# Side-chain replacements in a minibinder for ubiquitinyl hydrolase 1

The target is ubiquitinyl hydrolase 1 from Mesangiospermae.

Target sequence, possibly a single domain: MFPGLIHTSRHIVMPPWIIIVFMTDAYGLFEVRVSGDGNCQFRALSDQLYRSPEYHKHVRKEIVKQLKACNSLYEGHVPMKYKHYCKKMKKSGEWGDHVTLQAAADKFAAKICLLTSFRDTCFVEIVPQYQAPQRELWLSFWSEIHYNSLYDARDLPSKYKPRKKHWLF

Starting minibinder sequence: MSERERKALHFLKLAHMELEFIIEVYERIEAGLKTAVTEKHLREAKERFIHYLRRAIEILEEE

Predicted structure:
């Protein structure tokens, strides 16, 4: 398939960002954006857990503790020496992955609902492996490896609600 | 579906997500768009993709 046909195919294929925007709008979700650095998965988890992204270092630390304490649950998912993976993941700025999401689900007894920009896998559920989930965490994942926090717009935390300055037009 | 098949499908789903990521990165590059994805991140995604495929094959080949 060559230039003209490839262009036509791109117009047929829905861009990933349109899919996630459509899904959040259709489901009445509000996206809280977090800083787009290597800590964004942990910032988004922190916002869901503690209603603030600022505790991302604590979240990363707890996830790494889980990775070390229950290594048999995760080492089969890691394509390197497990100790090296854990050392790597302790570093600030290291991108979280699916293994850190599973460890977060296990550590915090939480089902993680992930709305993605992927065409085929736009919704993913990550459930705790050894206990019933006690809460749900809602994240968006953009294909640029960027995680954000999601809320039901009707149940938005007060810190994210607009001020009444709109009375002034 | 057997427990073995369920476990293998889990790794195949993970491999599929890595492939979707890799494809989207290359599509952005070909379109001349900027991306925050580094060569290192792309290499790591490919390594995970291969690892998940190997894990799925190993599981399906176990007796």
């Amino acid at each position: 398939m060559f230039p003209g046909l490839i262009h036509t195919s791109r117009h047929i294929v829905m861009p990933p960002w349109i899919i996630i925007v459509f899904m959040t709008d259709a489901y009445g979700l509000f996206e809280v954006r977090v800083s787009g650095d290597g800590n964004c998965q942990f910032r988004a988890l922190s916002d869901q857990l503690y209603r603030s992204p600022e505790y991302h270092k604590h979240v990363r630390k707890e996830i790494v503790k889980q990775l070390k304490a229950c290594n048999s649950l995760y080492e089969g998912h890691v394509p390197m020496k497990y100790k090296h993976y854990c050392k790597k993941m302790k570093k600030s700025g290291e991108w979280g992955d699916h293994v850190t999401l599973q460890a977060a689900a296990d550590k915090f007894a939480a089902k993680i609902c992930l709305l993605t920009s992927f065409r085929d896998t736009c919704f993913v559920e990550i459930v705790p492996q050894y206990q019933a989930p006690q809460r749900e965490l809602w994240l968006s994942f953009w294909s640029e490896i960027h995680y954000n926090s999601l809320y039901d717009a009707r149940d938005l935390p007060s810190k994210y609600k607009p001020r009444k300055k709109h009375w002034l037009f | 579906m057997s427990e073995r098949e369920r476990k293998a499908l889990h790794f195949l789903k993970l491999a599929h997500m890595e492939l979707e990521f890799i494809i989207e990165v290359y599509e952005r590059i070909e379109a001349g768009l900027k991306t925050a994805v580094t060569e290192k991140h792309l290499r790591e995604a490919k390594e995970r993709f291969i690892h998940y495929l190997r894990r799925a094959i190993e599981i399906l080949e176990e007796e």

Every structure and binding outcome here comes from computational prediction, and none has been measured.

## Trial 1: R28H/H41W

Following R28H/H41W, predicted affinity decreases sharply relative to the starting design, which remains the incumbent, or best design so far. In that design, R28 on helix 1 forms a salt bridge with target E144, and H41 on helix 2 rests against target W95. The variant cannot be placed reliably on the target. A shorter, mostly neutral histidine may forfeit the salt bridge, and tryptophan may crowd its neighbours.

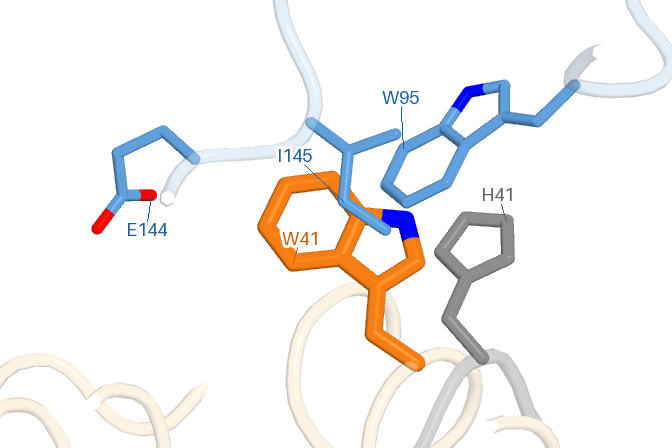
H41W is overlaid on the incumbent's pose near target W95, E144 and I145, with the old side chain gray, the new one orange and target residues blue. Dashes in these pictures mark polar contacts in a single prediction; the text goes by what most predictions agree on, which may be fewer bonds.

## Trial 2: E24W/H51F

For the E24W/H51F variant, predicted affinity falls far below the incumbent's. Binder E24 lies against target P16 and F118 and hydrogen-bonds to target S143. Binder H51 sits along target H77, V78 and P79 and hydrogen-bonds to the backbone of target G76. No dependable pose emerges for the variant, plausibly because both sites use polar groups that these hydrophobic rings cannot reproduce.

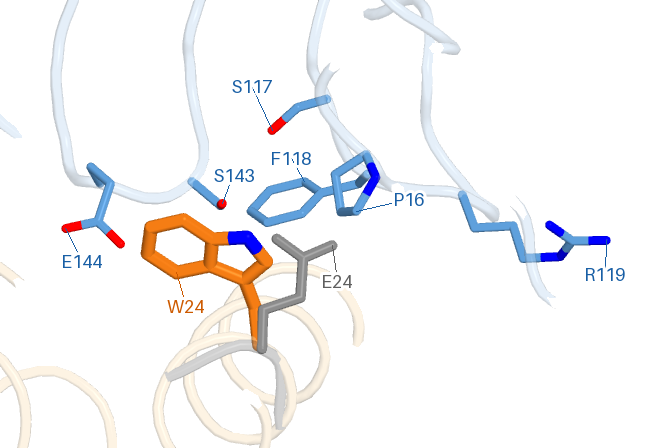
E24W is overlaid on the incumbent's pose among target residues including P16, F118 and S143.

## Trial 3: H16R

When H16R is introduced, the modelled complex is weaker. Binder H16 leans on target D120 and hydrogen-bonds to it, whereas arginine only grazes target D120 and T121. Binder H10 also loses its packing against target H77. A positive charge near aspartate looks attractive, but the fit of the compact ring appears to matter more.

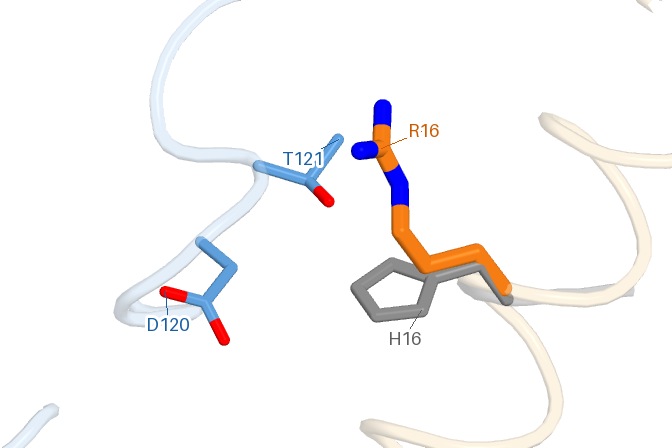
H16R is shown beside target D120 and T121.

## Trial 4: F11H/H51Q

Computed affinity decreases greatly following F11H/H51Q. In the incumbent, the rings of F11 and H51 both meet target H77. The variant makes one ring more polar and removes the other, and its binding position is uncertain. Poorer packing around target H77 is a reasonable inference, though either replacement could be responsible.

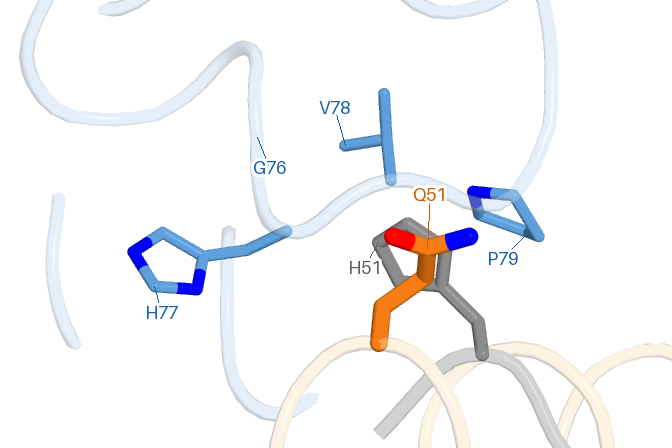
H51Q is shown with target G76, H77, V78 and P79.

## Trial 5: K34S/T35S

For K34S/T35S, predicted affinity stays about level, and the incumbent is kept. In the binder's loop, K34 only brushes target E144, and S34 has no steady partner. Binder S35 preserves the hydrogen bond that T35 makes to target E144, suggesting that the shared hydroxyl is enough. Elsewhere, binder E24 loses contact with target P16.

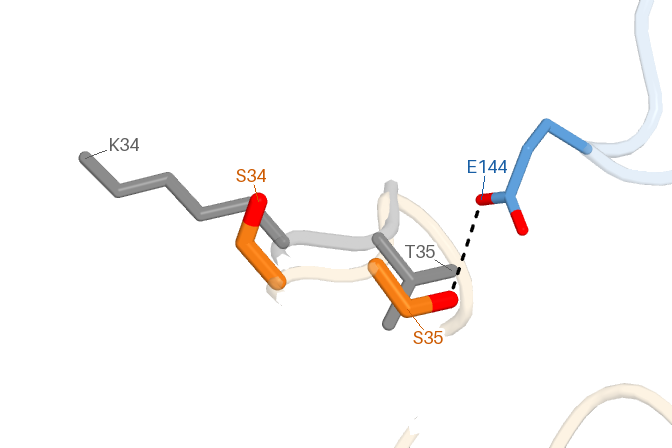
K34S and T35S are shown near target E144.

## Trial 6: E20F/R28F/E44R/E47Q

With E20F/R28F/E44R/E47Q, the complex is predicted to be much weaker. The incumbent's E20, on helix 1, hydrogen-bonds to target T121 and to the backbone of target R119 and D120. Its R28 and E44 form salt bridges with target E144 and K88, respectively, while its E47 skims target P79. The variant has no trustworthy pose. Phenylalanine cannot supply those polar bonds, and binder R44 might repel target K88, but these costs cannot be separated.

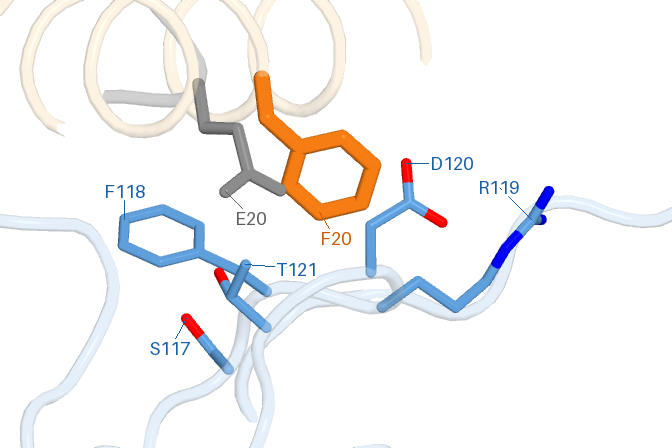
E20F is shown beside the target loop from S117 to T121.

## Trial 7: F11Q/L14Q/T35N/H51Y

Following F11Q/L14Q/T35N/H51Y, expected affinity decreases steeply. Binder F11 and L14 offer nonpolar surfaces to target H77 and H98, while binder T35 and H51 hydrogen-bond to target E144 and G76. The variant's placement is unresolved. The glutamines may make helix 1 too polar here, and tyrosine may be too long for the histidine's site.

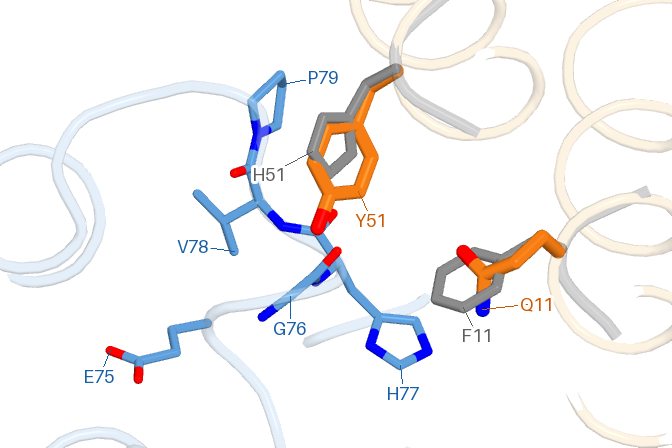
H51Y and F11Q are overlaid on the incumbent's pose beside target E75 through P79.

## Trial 8: F11V/M17L/E24R/H41R

For F11V/M17L/E24R/H41R, computed affinity falls a long way. In the incumbent, F11 meets target H77, M17 nestles among target F118, T121 and V124, E24 bonds to target S143, and H41 touches target W95. With no reliable model of the new complex, the cause stays open. Long, charged arginines may fit poorly at these packed sites, but that says little about the other replacements.

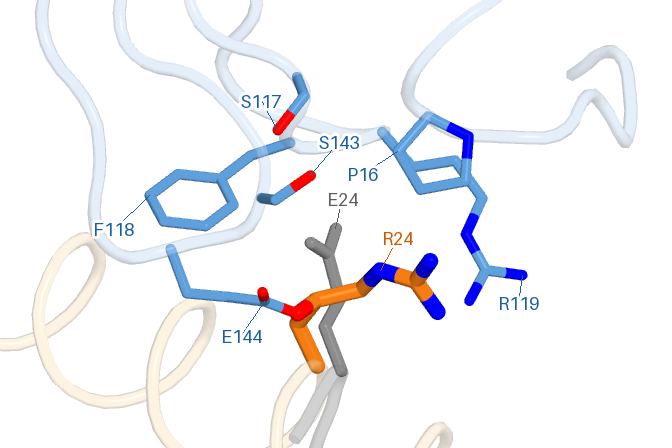
E24R is shown among target residues including P16, F118, R119 and S143.

## Trial 9: E24Q

When E24Q is introduced, the modelled complex is tighter, and this variant becomes the incumbent. Binder Q24 keeps the packing against target P16, F118 and S143, but trades the hydrogen bond to target S143 for bonds to target S117, including its backbone.

Glutamine is about the size of glutamate, yet its neutral amide can donate hydrogen bonds as well as accept them, which probably suits this site. Binder H10 loses its packing against target H77, as in trial 3, so that loss alone need not spoil a design.

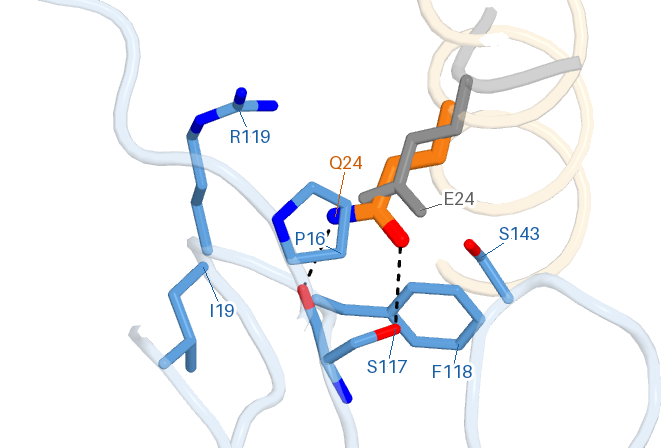
E24Q is shown among target residues including P16, S117, F118 and S143.

## Trial 10: M17Y/F21Y/Q24L/E27D

Predicted affinity decreases sharply from the new incumbent following M17Y/F21Y/Q24L/E27D. Binder M17 and F21 flank target F118, with F21 also reaching target S143 and I145, and binder E27 forms a salt bridge with target R119. No convincing pose is found for the variant. The tyrosines may overfill the space around target F118, leucine cannot make glutamine's hydrogen bonds, and aspartate may fall short of target R119.

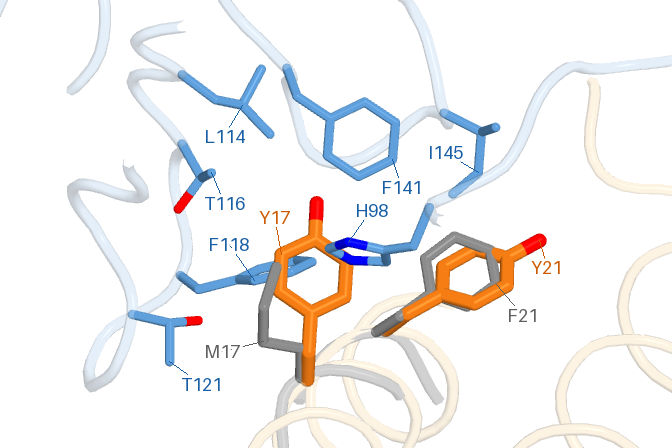
M17Y and F21Y are shown with target residues including F118, T121, F141 and I145.

## Trial 11: M17L/F21H/L33E/E44D

For M17L/F21H/L33E/E44D, predicted affinity rises, and all four replacements join E24Q in the incumbent. Binder L17 keeps target F118 and T121 but leaves V124, and binder H21 keeps target F118 and I145 but leaves S143. Binder loop position 33 has no steady contact before or after. Binder D44 gives up both the salt bridge to target K88 and a close approach to the like-charged target E94.

Elsewhere, binder Q24 and E47 gain packing against target S117 and P79, respectively. Binder K40 no longer sits close to target K88, while binder R28 loses its salt bridge. Reduced repulsion and adjusted packing may outweigh the losses, but no single replacement can take the credit. M17L also appears in trial 8, which shows how little a combined outcome says about one member.

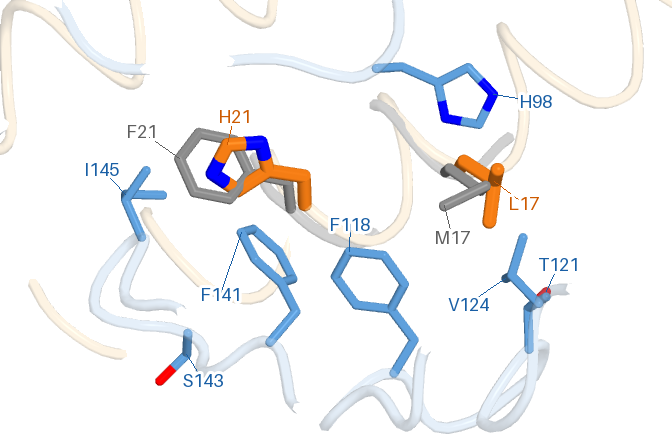
M17L and F21H are shown with target residues including F118, T121, V124 and I145.

## Trial 12: H21F/H41V

With H21F/H41V, the computed complex is far weaker. Restoring binder F21 adds target F141 and S143 to its contacts with F118 and I145. Binder H41 by now touches target W95 and I145, but V41 reaches only I145. The whole pose shifts, and the packing just gained by binder Q24 and E47 disappears. Since earlier incumbents accommodate F21, the loss of target W95 is a plausible cause, although this trial does not isolate it.

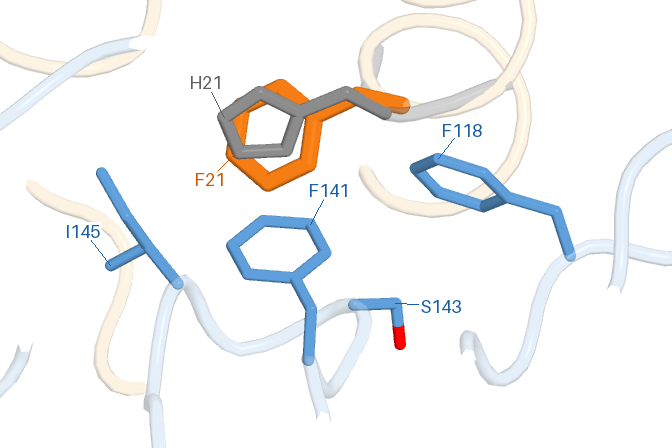
H21F is shown with target F118, F141, S143 and I145.

## Trial 13: R55Y

Following R55Y, expected affinity decreases greatly. Binder R55, on helix 2, makes only glancing contact with target G76, yet the variant cannot be positioned with confidence. The contacts do not explain so large an effect.

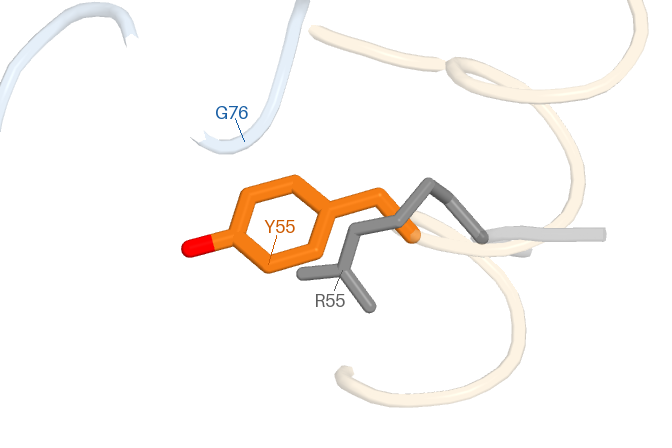
R55Y is shown near target G76.

## Trial 14: V37A/T38S

For V37A/T38S, computed affinity rises, and both replacements are carried forward. Neither old residue, early in binder helix 2, touches the target steadily. Now binder A37 lightly meets target W95 and E144, and binder S38 hydrogen-bonds to target E144. Binder R28 regains its salt bridge to that glutamate, although binder K40 again approaches the like-charged target K88. The smaller side chains may together let the binder settle around target E144.

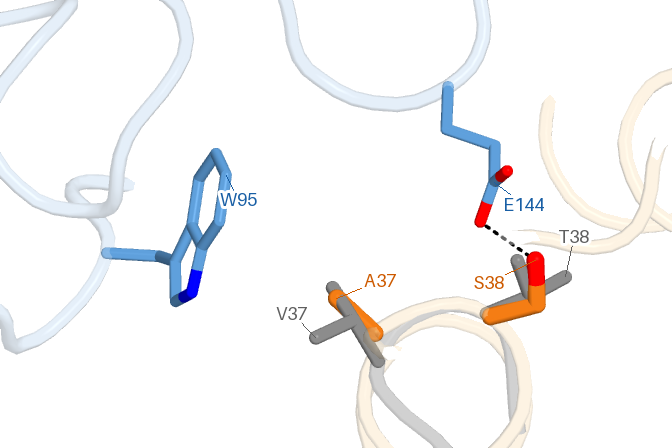
V37A and T38S are shown with target W95 and E144.

## Trial 15: E20H

When E20H is introduced, the complex is predicted to be much weaker. Binder E20 lies against target F118 and hydrogen-bonds to the backbone of target R119, D120 and T121, despite the nearby negative charge of D120. Histidine would remove that repulsion, but the variant has no dependable pose. A carboxylate that accepts bonds from backbone amides seems well worth the electrostatic cost.

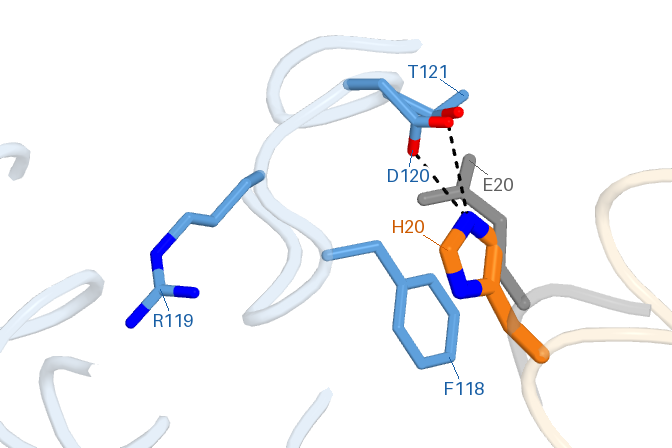
E20H is shown with target F118, R119, D120 and T121.

## Trial 16: E20D

Modelled affinity decreases steeply following E20D. Binder D20 keeps the bonds to target D120 and T121 but misses the backbone of target R119. Binder H16 exchanges its contacts with target D120 for packing against T121, and binder K40 loses its salt bridge to target E94. A new hydrogen bond from binder R28 to target S143 apparently does not compensate. Because the charge is unchanged, glutamate's extra reach is the likely difference.

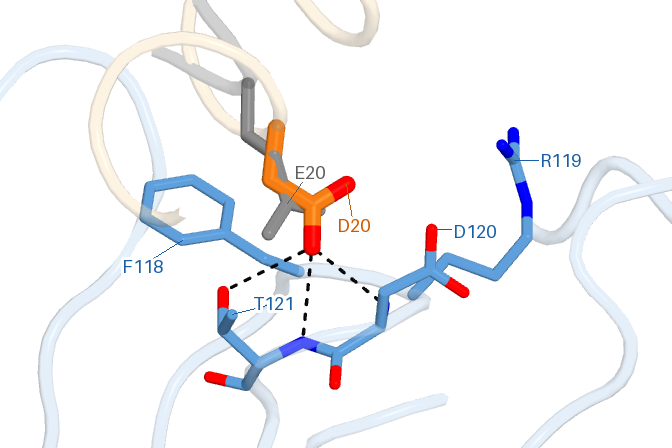
E20D is shown beside target F118 through T121.

## Trial 17: E27W

For E27W, predicted affinity falls sharply. Binder E27, on helix 1, pairs with target R119, whereas tryptophan lies against target P16. Binder K40 also loses both its salt bridge to target E94 and its proximity to target K88. The new nonpolar contact seems a poor exchange for the lost charge pairs.

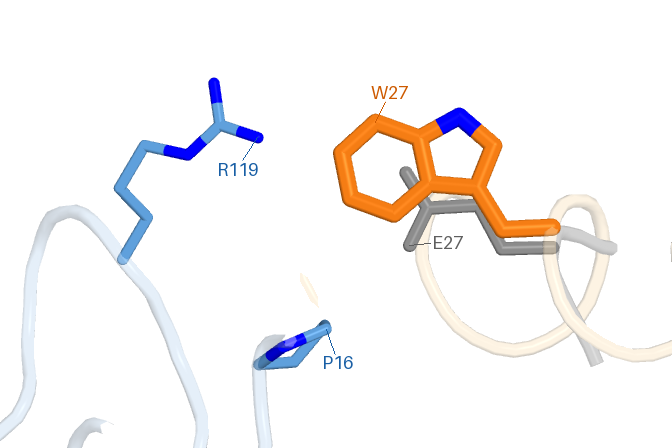
E27W is shown with target P16 and R119.

## Trial 18: E20I/H41I

With E20I/H41I, the modelled complex is far weaker. In the incumbent, E20 grips the backbone of target R119 through T121, and H41 hydrogen-bonds to target E144 while touching target W95 and I145. The variant yields no reliable pose. Isoleucine side chains cannot form these hydrogen bonds, and trials 15 and 16 suggest that losing binder E20 could be enough to explain the result.

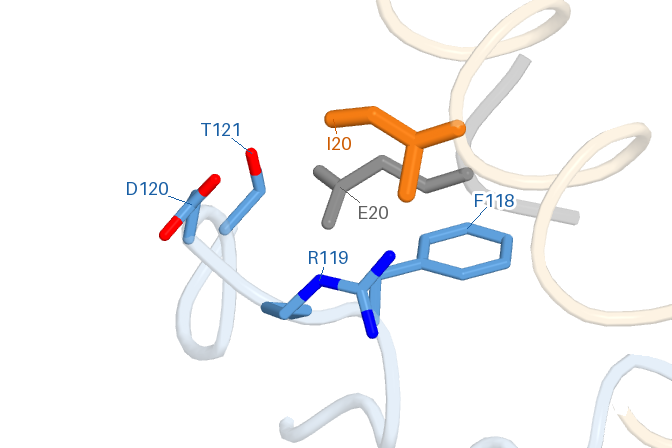
E20I is shown with target F118, R119, D120 and T121.

## The resulting design

The best design overall comes from trial 14 and carries M17L/F21H/E24Q/L33E/V37A/T38S/E44D. It is predicted to bind far better than the starting design, and its interface is modelled with confidence.

Final sequence: MSERERKALHFLKLAHLELEHIIQVYERIEAGEKTAASEKHLRDAKERFIHYLRRAIEILEEE

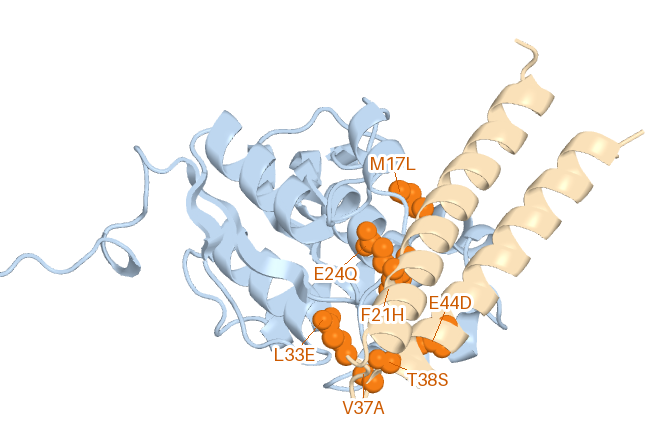
The final complex is shown with the target pale blue, the binder pale orange and the side chains that differ from the start as orange spheres.

## What this target wants from a binder

Along the target loop from S117 to T121, the predictions favor polar side chains of the right length and bonding pattern. Single replacements give the clearest evidence: glutamate at binder position 20 to reach the loop's backbone, glutamine at 24 for target S117, histidine at 16 for target D120, and glutamate at 27 for target R119. Binder L17 and H21 add moderately sized packing surfaces around target F118, though their support comes from a combined trial.

Around target E144, the favored design supplies a positive charge from R28 and hydrogen bonds from T35, S38 and H41, with a small residue at 37. Serine appears tolerable at binder position 35, and the ring of binder H41 also covers target W95 and I145. At the target's G76 to P79 stretch, the design retains the rings of H10, F11, H51 and Y52, with its nonpolar L14 against target H98 nearby.

The predictions argue against shortening binder E20 or removing its carboxylate, against H16R and E27W, and, for unclear reasons, against R55Y. Every variant that replaces binder F11, H41 or H51, or puts tryptophan, arginine or leucine at 24, also fares much worse, although always with other replacements present. Overall, the predictions favor preserving well-placed hydrogen bonds and ring contacts over adding hydrophobic bulk.